The starting design is a 69-residue helical minibinder with no well-defined position on its target, the NAC domain of NAC domain-containing protein 41 from Arabidopsis thaliana. All structures and binding effects described here are computed, and none is an experimental finding.

Target sequence: LPPGFRFHPTDEELVVQYLRRKVTGLPLPASVIPETDVCKSDPWDLPGDCESEMYFFSTREAKYPNGNRSNRSTGSGYWKATGLDKQIGKKKLVVGMKKTLVFYKGKPPNGTRTNWVLHEYRLVDSQQDSLYGQNMNWVLCRVFLK

Starting binder sequence: SRRERLRKRAERKIVEFIMKHKGISEKKARKMFDSLSMENKIKLLFMLQTRGLVSDEETNAFIKKLLGQ

Folding the sequences together gives this model.
Amino acid sequence: LPPGFRFHPTDEELVVQYLRRKVTGLPLPASVIPETDVCKSDPWDLPGDCESEMYFFSTREAKYPNGNRSNRSTGSGYWKATGLDKQIGKKKLVVGMKKTLVFYKGKPPNGTRTNWVLHEYRLVDSQQDSLYGQNMNWVLCRVFLK
Amino acid sequence: SRRERLRKRAERKIVEFIMKHKGISEKKARKMFDSLSMENKIKLLFMLQTRGLVSDEETNAFIKKLLGQ
């Protein structure tokens, strides 16, 4: 980006400009936000500069509609959701949802909390059924060290 | 062509935004824009699109050009 510009999209930008394009097949070069399975790597091993926010497209496991929340285990720890999912958008125009997770070292439930944070963005469910030939529950992940 | 017109409009709007934001001449803003990677050009384009400064059609035309489509 030009000097003085920072790549720091808003929650709405992430959903509307990035995630929706990924899911609907609108033009978006893969190099803009890489694909990676965020939950399979310890956060310090993810590609990128740990002093800045990292962005990835990942797939969400959709085993059961109302099943138990999946643990997101890595080699050294796991991601644990904190708080309720937040709506993105205004009261009458919700465009997506945001989940916040924190990385813990060790095994659940006795892991040690770290300062690694994951924001996981998803589209509202009504848009998933319109995507033929796509069997992925894409999410956009913002990973950073607090 | 229509796509080329839309692409040129998008590029001009991006350059004008850089001129205004940095307080620099068009020549300097053009050089700054030309030096950006494809990824950073698209990131800047999406910022402007979200702010209503670039239309959806202009955005799509510009991205298609960058991809060689």

Each design makes one substitution in the binder and is compared with the template, the best design so far. The starting sequence is the first template.

## Design 1: N60→L

The binder's N60, in helix 4, has no reliable partner on the target. What happens when its polar amide gives way to hydrophobic leucine?

Prediction: Binding is expected to stay just as poor. The binder still has no settled position, so L60 cannot be assigned any contacts. The template keeps N60.

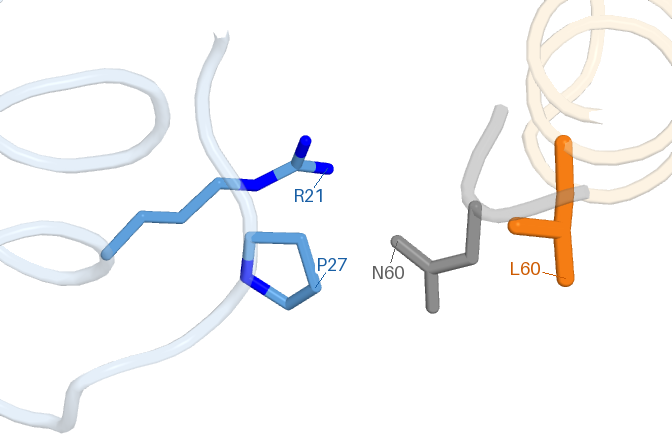
N60→L, with the old side chain in gray, the new one in orange, and target residues R21 and P27 in blue. The close-ups each come from a single predicted structure, whose polar contacts are dashed; a bond that most other predictions lack is treated as absent in the text.

## Design 2: M32→F

M32 lies in binder helix 2, with no established contacts. What comes of exchanging its flexible side chain for an aromatic ring?

Prediction: This design is predicted to bind as poorly as the template. Extra hydrophobic bulk here seems insufficient to anchor the binder, and M32 stays.

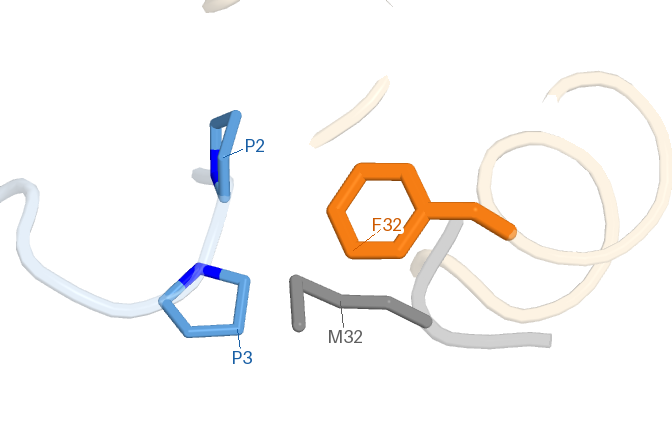
M32→F, shown with target residues P2 and P3.

## Design 3: M32→G

What if the same methionine, still without a defined partner, loses its side chain altogether?

Prediction: Computed binding is again unchanged, and the template stands. Glycine tends to loosen helices, but such a cost may be hard to see in a binder that is already poorly placed.

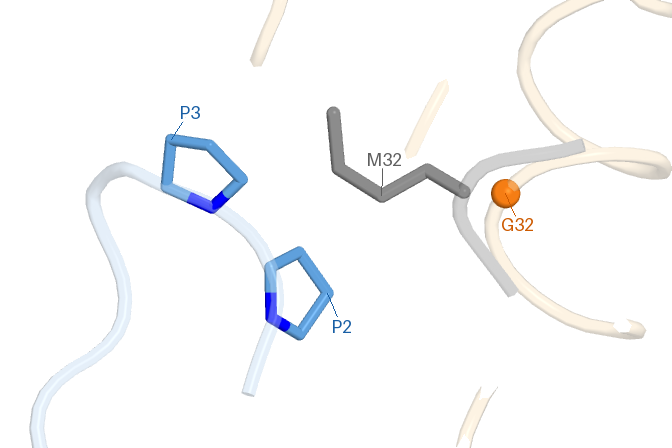
M32→G alongside the target's P2 and P3.

## Design 4: L67→F

The binder's L67 sits near the end of helix 4, its contacts uncertain. How does the broader phenylalanine fare?

Prediction: It leaves predicted binding equally poor and is not kept. Trading one hydrophobic shape for another here produces no dependable interface.

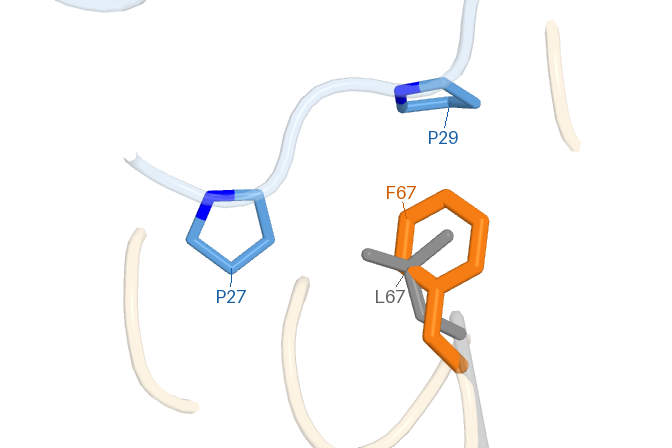
L67→F with P27 and P29 of the target.

## Design 5: K64→V

K64, also in binder helix 4, has no clear partner. What does a short, uncharged valine do in its place?

Prediction: The design is predicted to bind neither more tightly nor more weakly. Removing this positive charge leaves the binder's placement unresolved, so K64 remains.

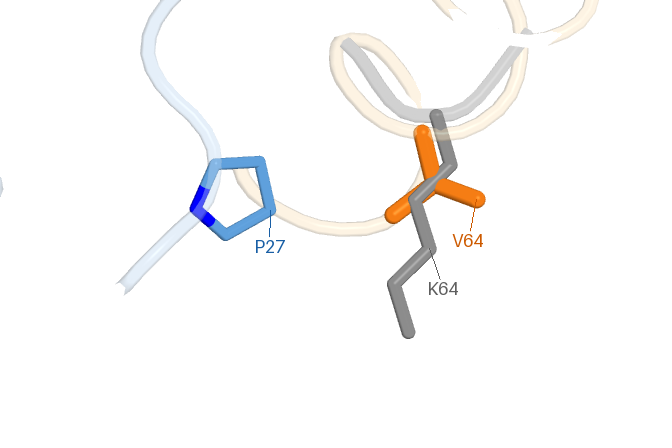
K64→V and the target's P27.

## Design 6: K43→N

In binder helix 3, K43 has no contacts that can be trusted. What follows from shortening it to a neutral asparagine?

Prediction: Modelled binding remains just as poor. The amide can both donate and accept hydrogen bonds, but no reliable partner emerges for it. The template retains K43.

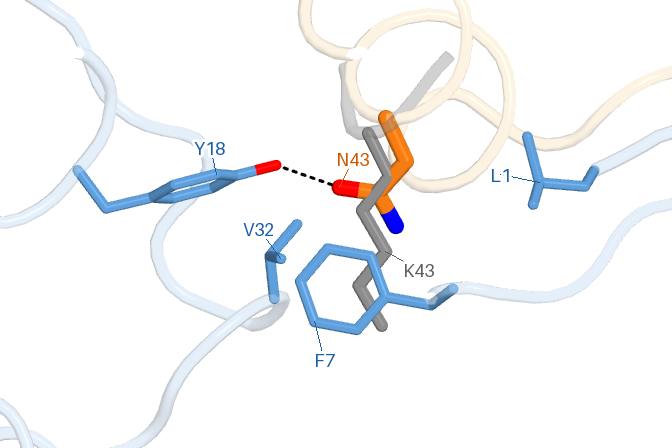
K43→N, shown with target residues L1, F7, Y18 and V32.

## Design 7: I63→Q

The binder's I63 is a hydrophobic residue in helix 4 with no assigned contacts. How does polar glutamine compare?

Prediction: The two designs are expected to bind equally poorly, and I63 stays. Since neither settles on the target, the comparison says little about which chemistry this position prefers.

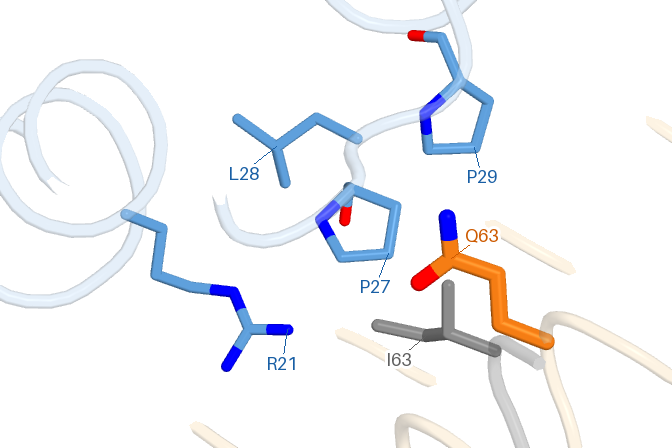
I63→Q with the target's R21, P27, L28 and P29.

## Design 8: T50→K

T50, in binder helix 3, likewise lacks a defined partner. What is the effect of a long, positively charged lysine?

Prediction: Predicted binding is about the same. An added charge here apparently cannot orient the binder on its own, and the substitution is dropped.

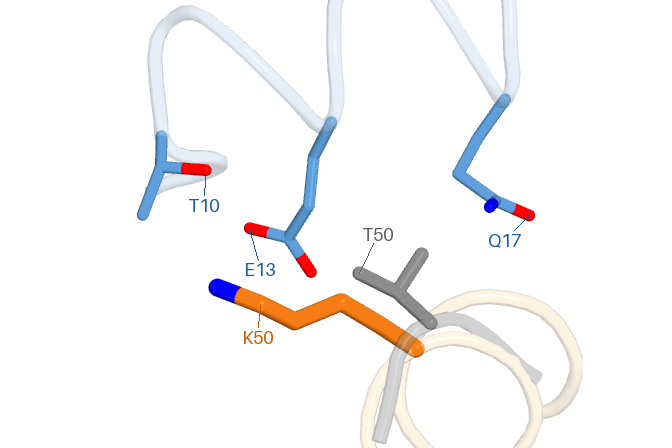
T50→K alongside target residues T10, E13 and Q17.

## Design 9: E39→Y

The binder's E39 lies early in helix 3, with its contacts undetermined. What happens when tyrosine replaces this acidic residue?

Prediction: Binding is computed to be as poor as before. No dependable contact appears for either the ring or its hydroxyl, so the template keeps E39.

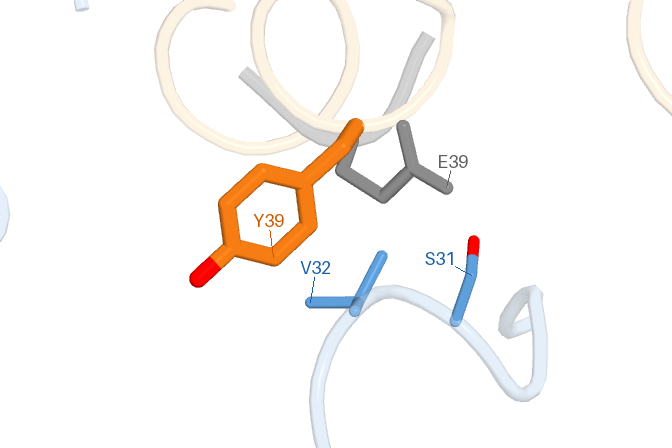
E39→Y with S31 and V32 of the target.

## Design 10: E39→F

And if E39, still without a clear partner, becomes phenylalanine, a ring with no hydroxyl?

Prediction: No change in binding is predicted, and E39 stays. With both aromatic residues leaving the binder unplaced, a ring at this position seems too little to establish an interface.

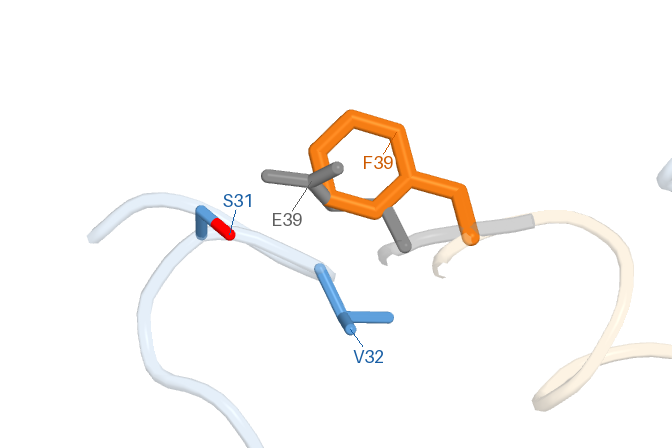
E39→F, shown with target residues S31 and V32.

## Design 11: N40→L

The next residue in binder helix 3, N40, also has no established contacts. What comes of replacing it with leucine, similar in size but nonpolar?

Prediction: This design is predicted to bind far more tightly and becomes the template. The binder now takes up a defined position, with L40 resting against the target's F5. Leucine probably supplies a hydrophobic anchor on this aromatic loop residue, whereas burying asparagine would cost it hydrogen bonds to water.

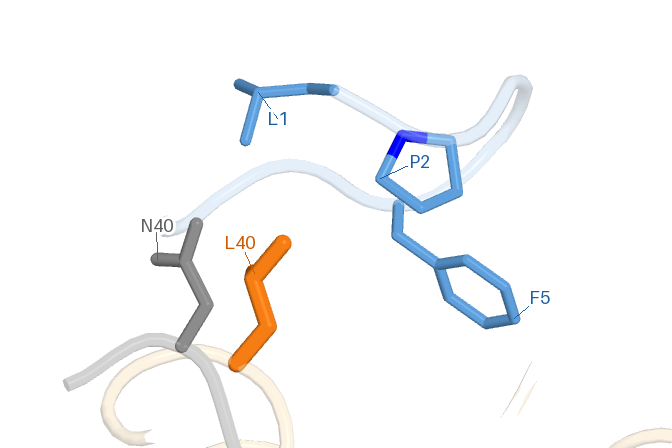
N40→L with the target's L1, P2 and F5.

## Design 12: F46→T

In the new template, F46 of binder helix 3 nestles against the target's helical residues Q17, Y18 and R21 and its loop residue L28. How does a small, polar threonine fare there?

Prediction: The binder is predicted to bind far more weakly, and it loses its defined position. Threonine is probably too short to fill the space between the target's helix and loop, where the ring can cover both aromatic and aliphatic surfaces. F46 is retained.

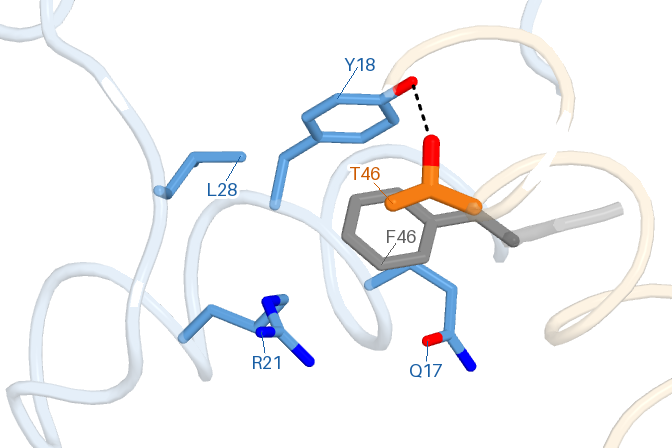
F46→T alongside target residues Q17, Y18, R21 and L28.

## Design 13: T50→G

The binder's T50 now lies against the target's E12 and E13 and forms a hydrogen bond with its Q17. What if glycine removes this side chain?

Prediction: Expected binding hardly changes, so the template stands. G50 only grazes target E13 and Q17. Elsewhere, binder H21 gains a hydrogen bond to the backbone of target G4, and binder K22 meets target P3. The target's V32 gains contact with binder I42 but loses it with binder E39. These shifts may offset the loss of threonine, or its contacts may simply contribute little.

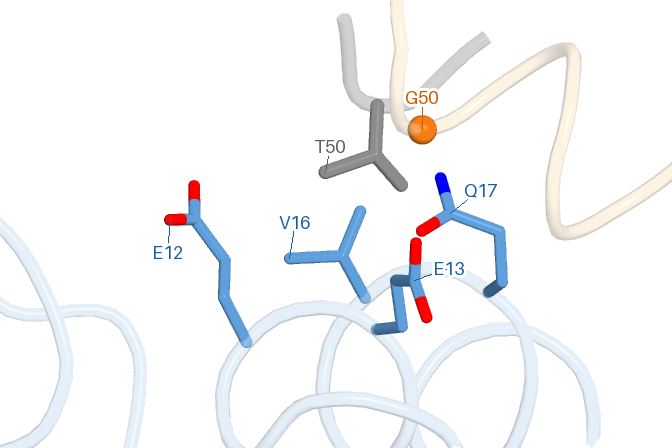
T50→G with E12, E13, V16 and Q17 of the target.

## Design 14: T50→S

Serine keeps threonine's hydroxyl but lacks its methyl group. What happens when it replaces binder T50, which touches target E12 and E13 and hydrogen-bonds to target Q17?

Prediction: With serine, the design is predicted to bind more tightly, and S50 joins L40 in the template. S50 stays against target E13 but gives up the E12 contact and the Q17 hydrogen bond, while binder I42 and K43 both gain contact with target V32.

A slightly smaller side chain may let helix 3 settle better without the flexibility that glycine brings, though the contacts alone do not explain the gain. Lysine was tried before the binder had a defined position, so it offers no fair test of size.

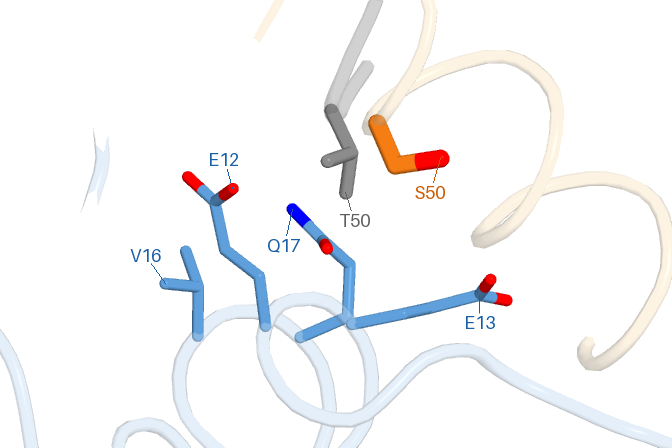
T50→S, shown with target residues E12, E13, V16 and Q17.

## Design 15: K43→H

K43 in binder helix 3 now leans on the target's F7 and V32. What does histidine's compact, polar ring do in its place?

Prediction: The design is predicted to bind far more tightly and becomes the template. H43 hydrogen-bonds to the backbone of target R6 and H8, and it lies against target F7 and P9 while leaving V32. Loops often expose backbone groups, and histidine probably suits this one by pairing with them while offering a flat face to the neighbouring rings. Asparagine can also form hydrogen bonds, but it lacks the ring and was tried without L40.

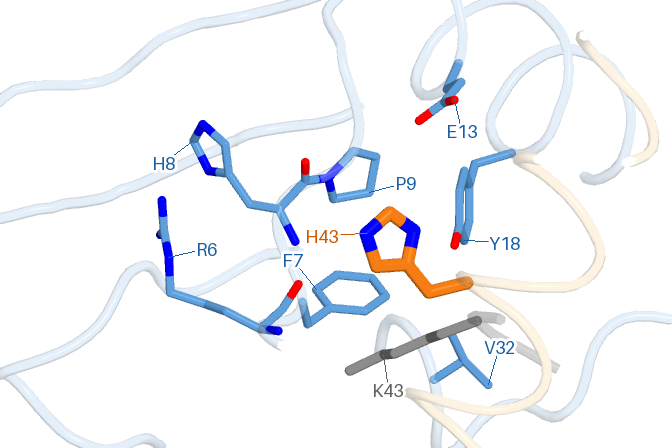
K43→H with target residues including R6, F7, H8, P9 and V32.

## What this target wants from a binder

The best design overall is design 15, which carries N40→L, K43→H and T50→S. It has a confidently modelled interface and is predicted to bind far more tightly than the starting design.

Final binder sequence: SRRERLRKRAERKIVEFIMKHKGISEKKARKMFDSLSMELKIHLLFMLQSRGLVSDEETNAFIKKLLGQ

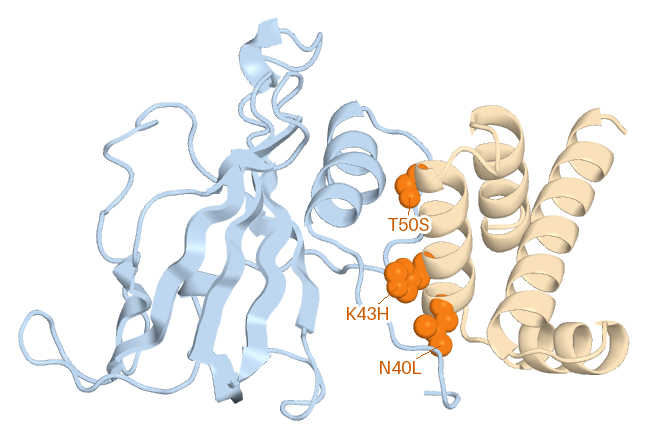
The whole final complex, with the target in pale blue, the binder in pale orange, and the side chains that differ from the start as orange spheres.

The predictions favor an interface built around binder helix 3. Position 40 calls for a hydrophobic side chain such as leucine, which in the final complex touches target P2, F5, R6 and F7. At position 43, histidine combines ring packing with hydrogen bonds to the same loop's backbone. Position 46 favors a large aromatic residue against target Q17, Y18, R21 and L28, and position 50 does best with a small serine.

Other contacts surround this core. Binder I18, H21, K22, M32 and L44 gather around target F5. Binder M38, I42, I63, K64 and L67 cover the target's P27 and P29 between them, and binder N60 hydrogen-bonds to target R21. Their individual importance is unknown, because those that were substituted were tested only before the binder had a defined position.

The predictions argue against a small polar residue at binder position 46 or a polar amide at 40, and they show no benefit from glycine at 50. They favor securing hydrophobic anchors at 40 and 46 first, then refining the fit and hydrogen bonding along the same face of the helix.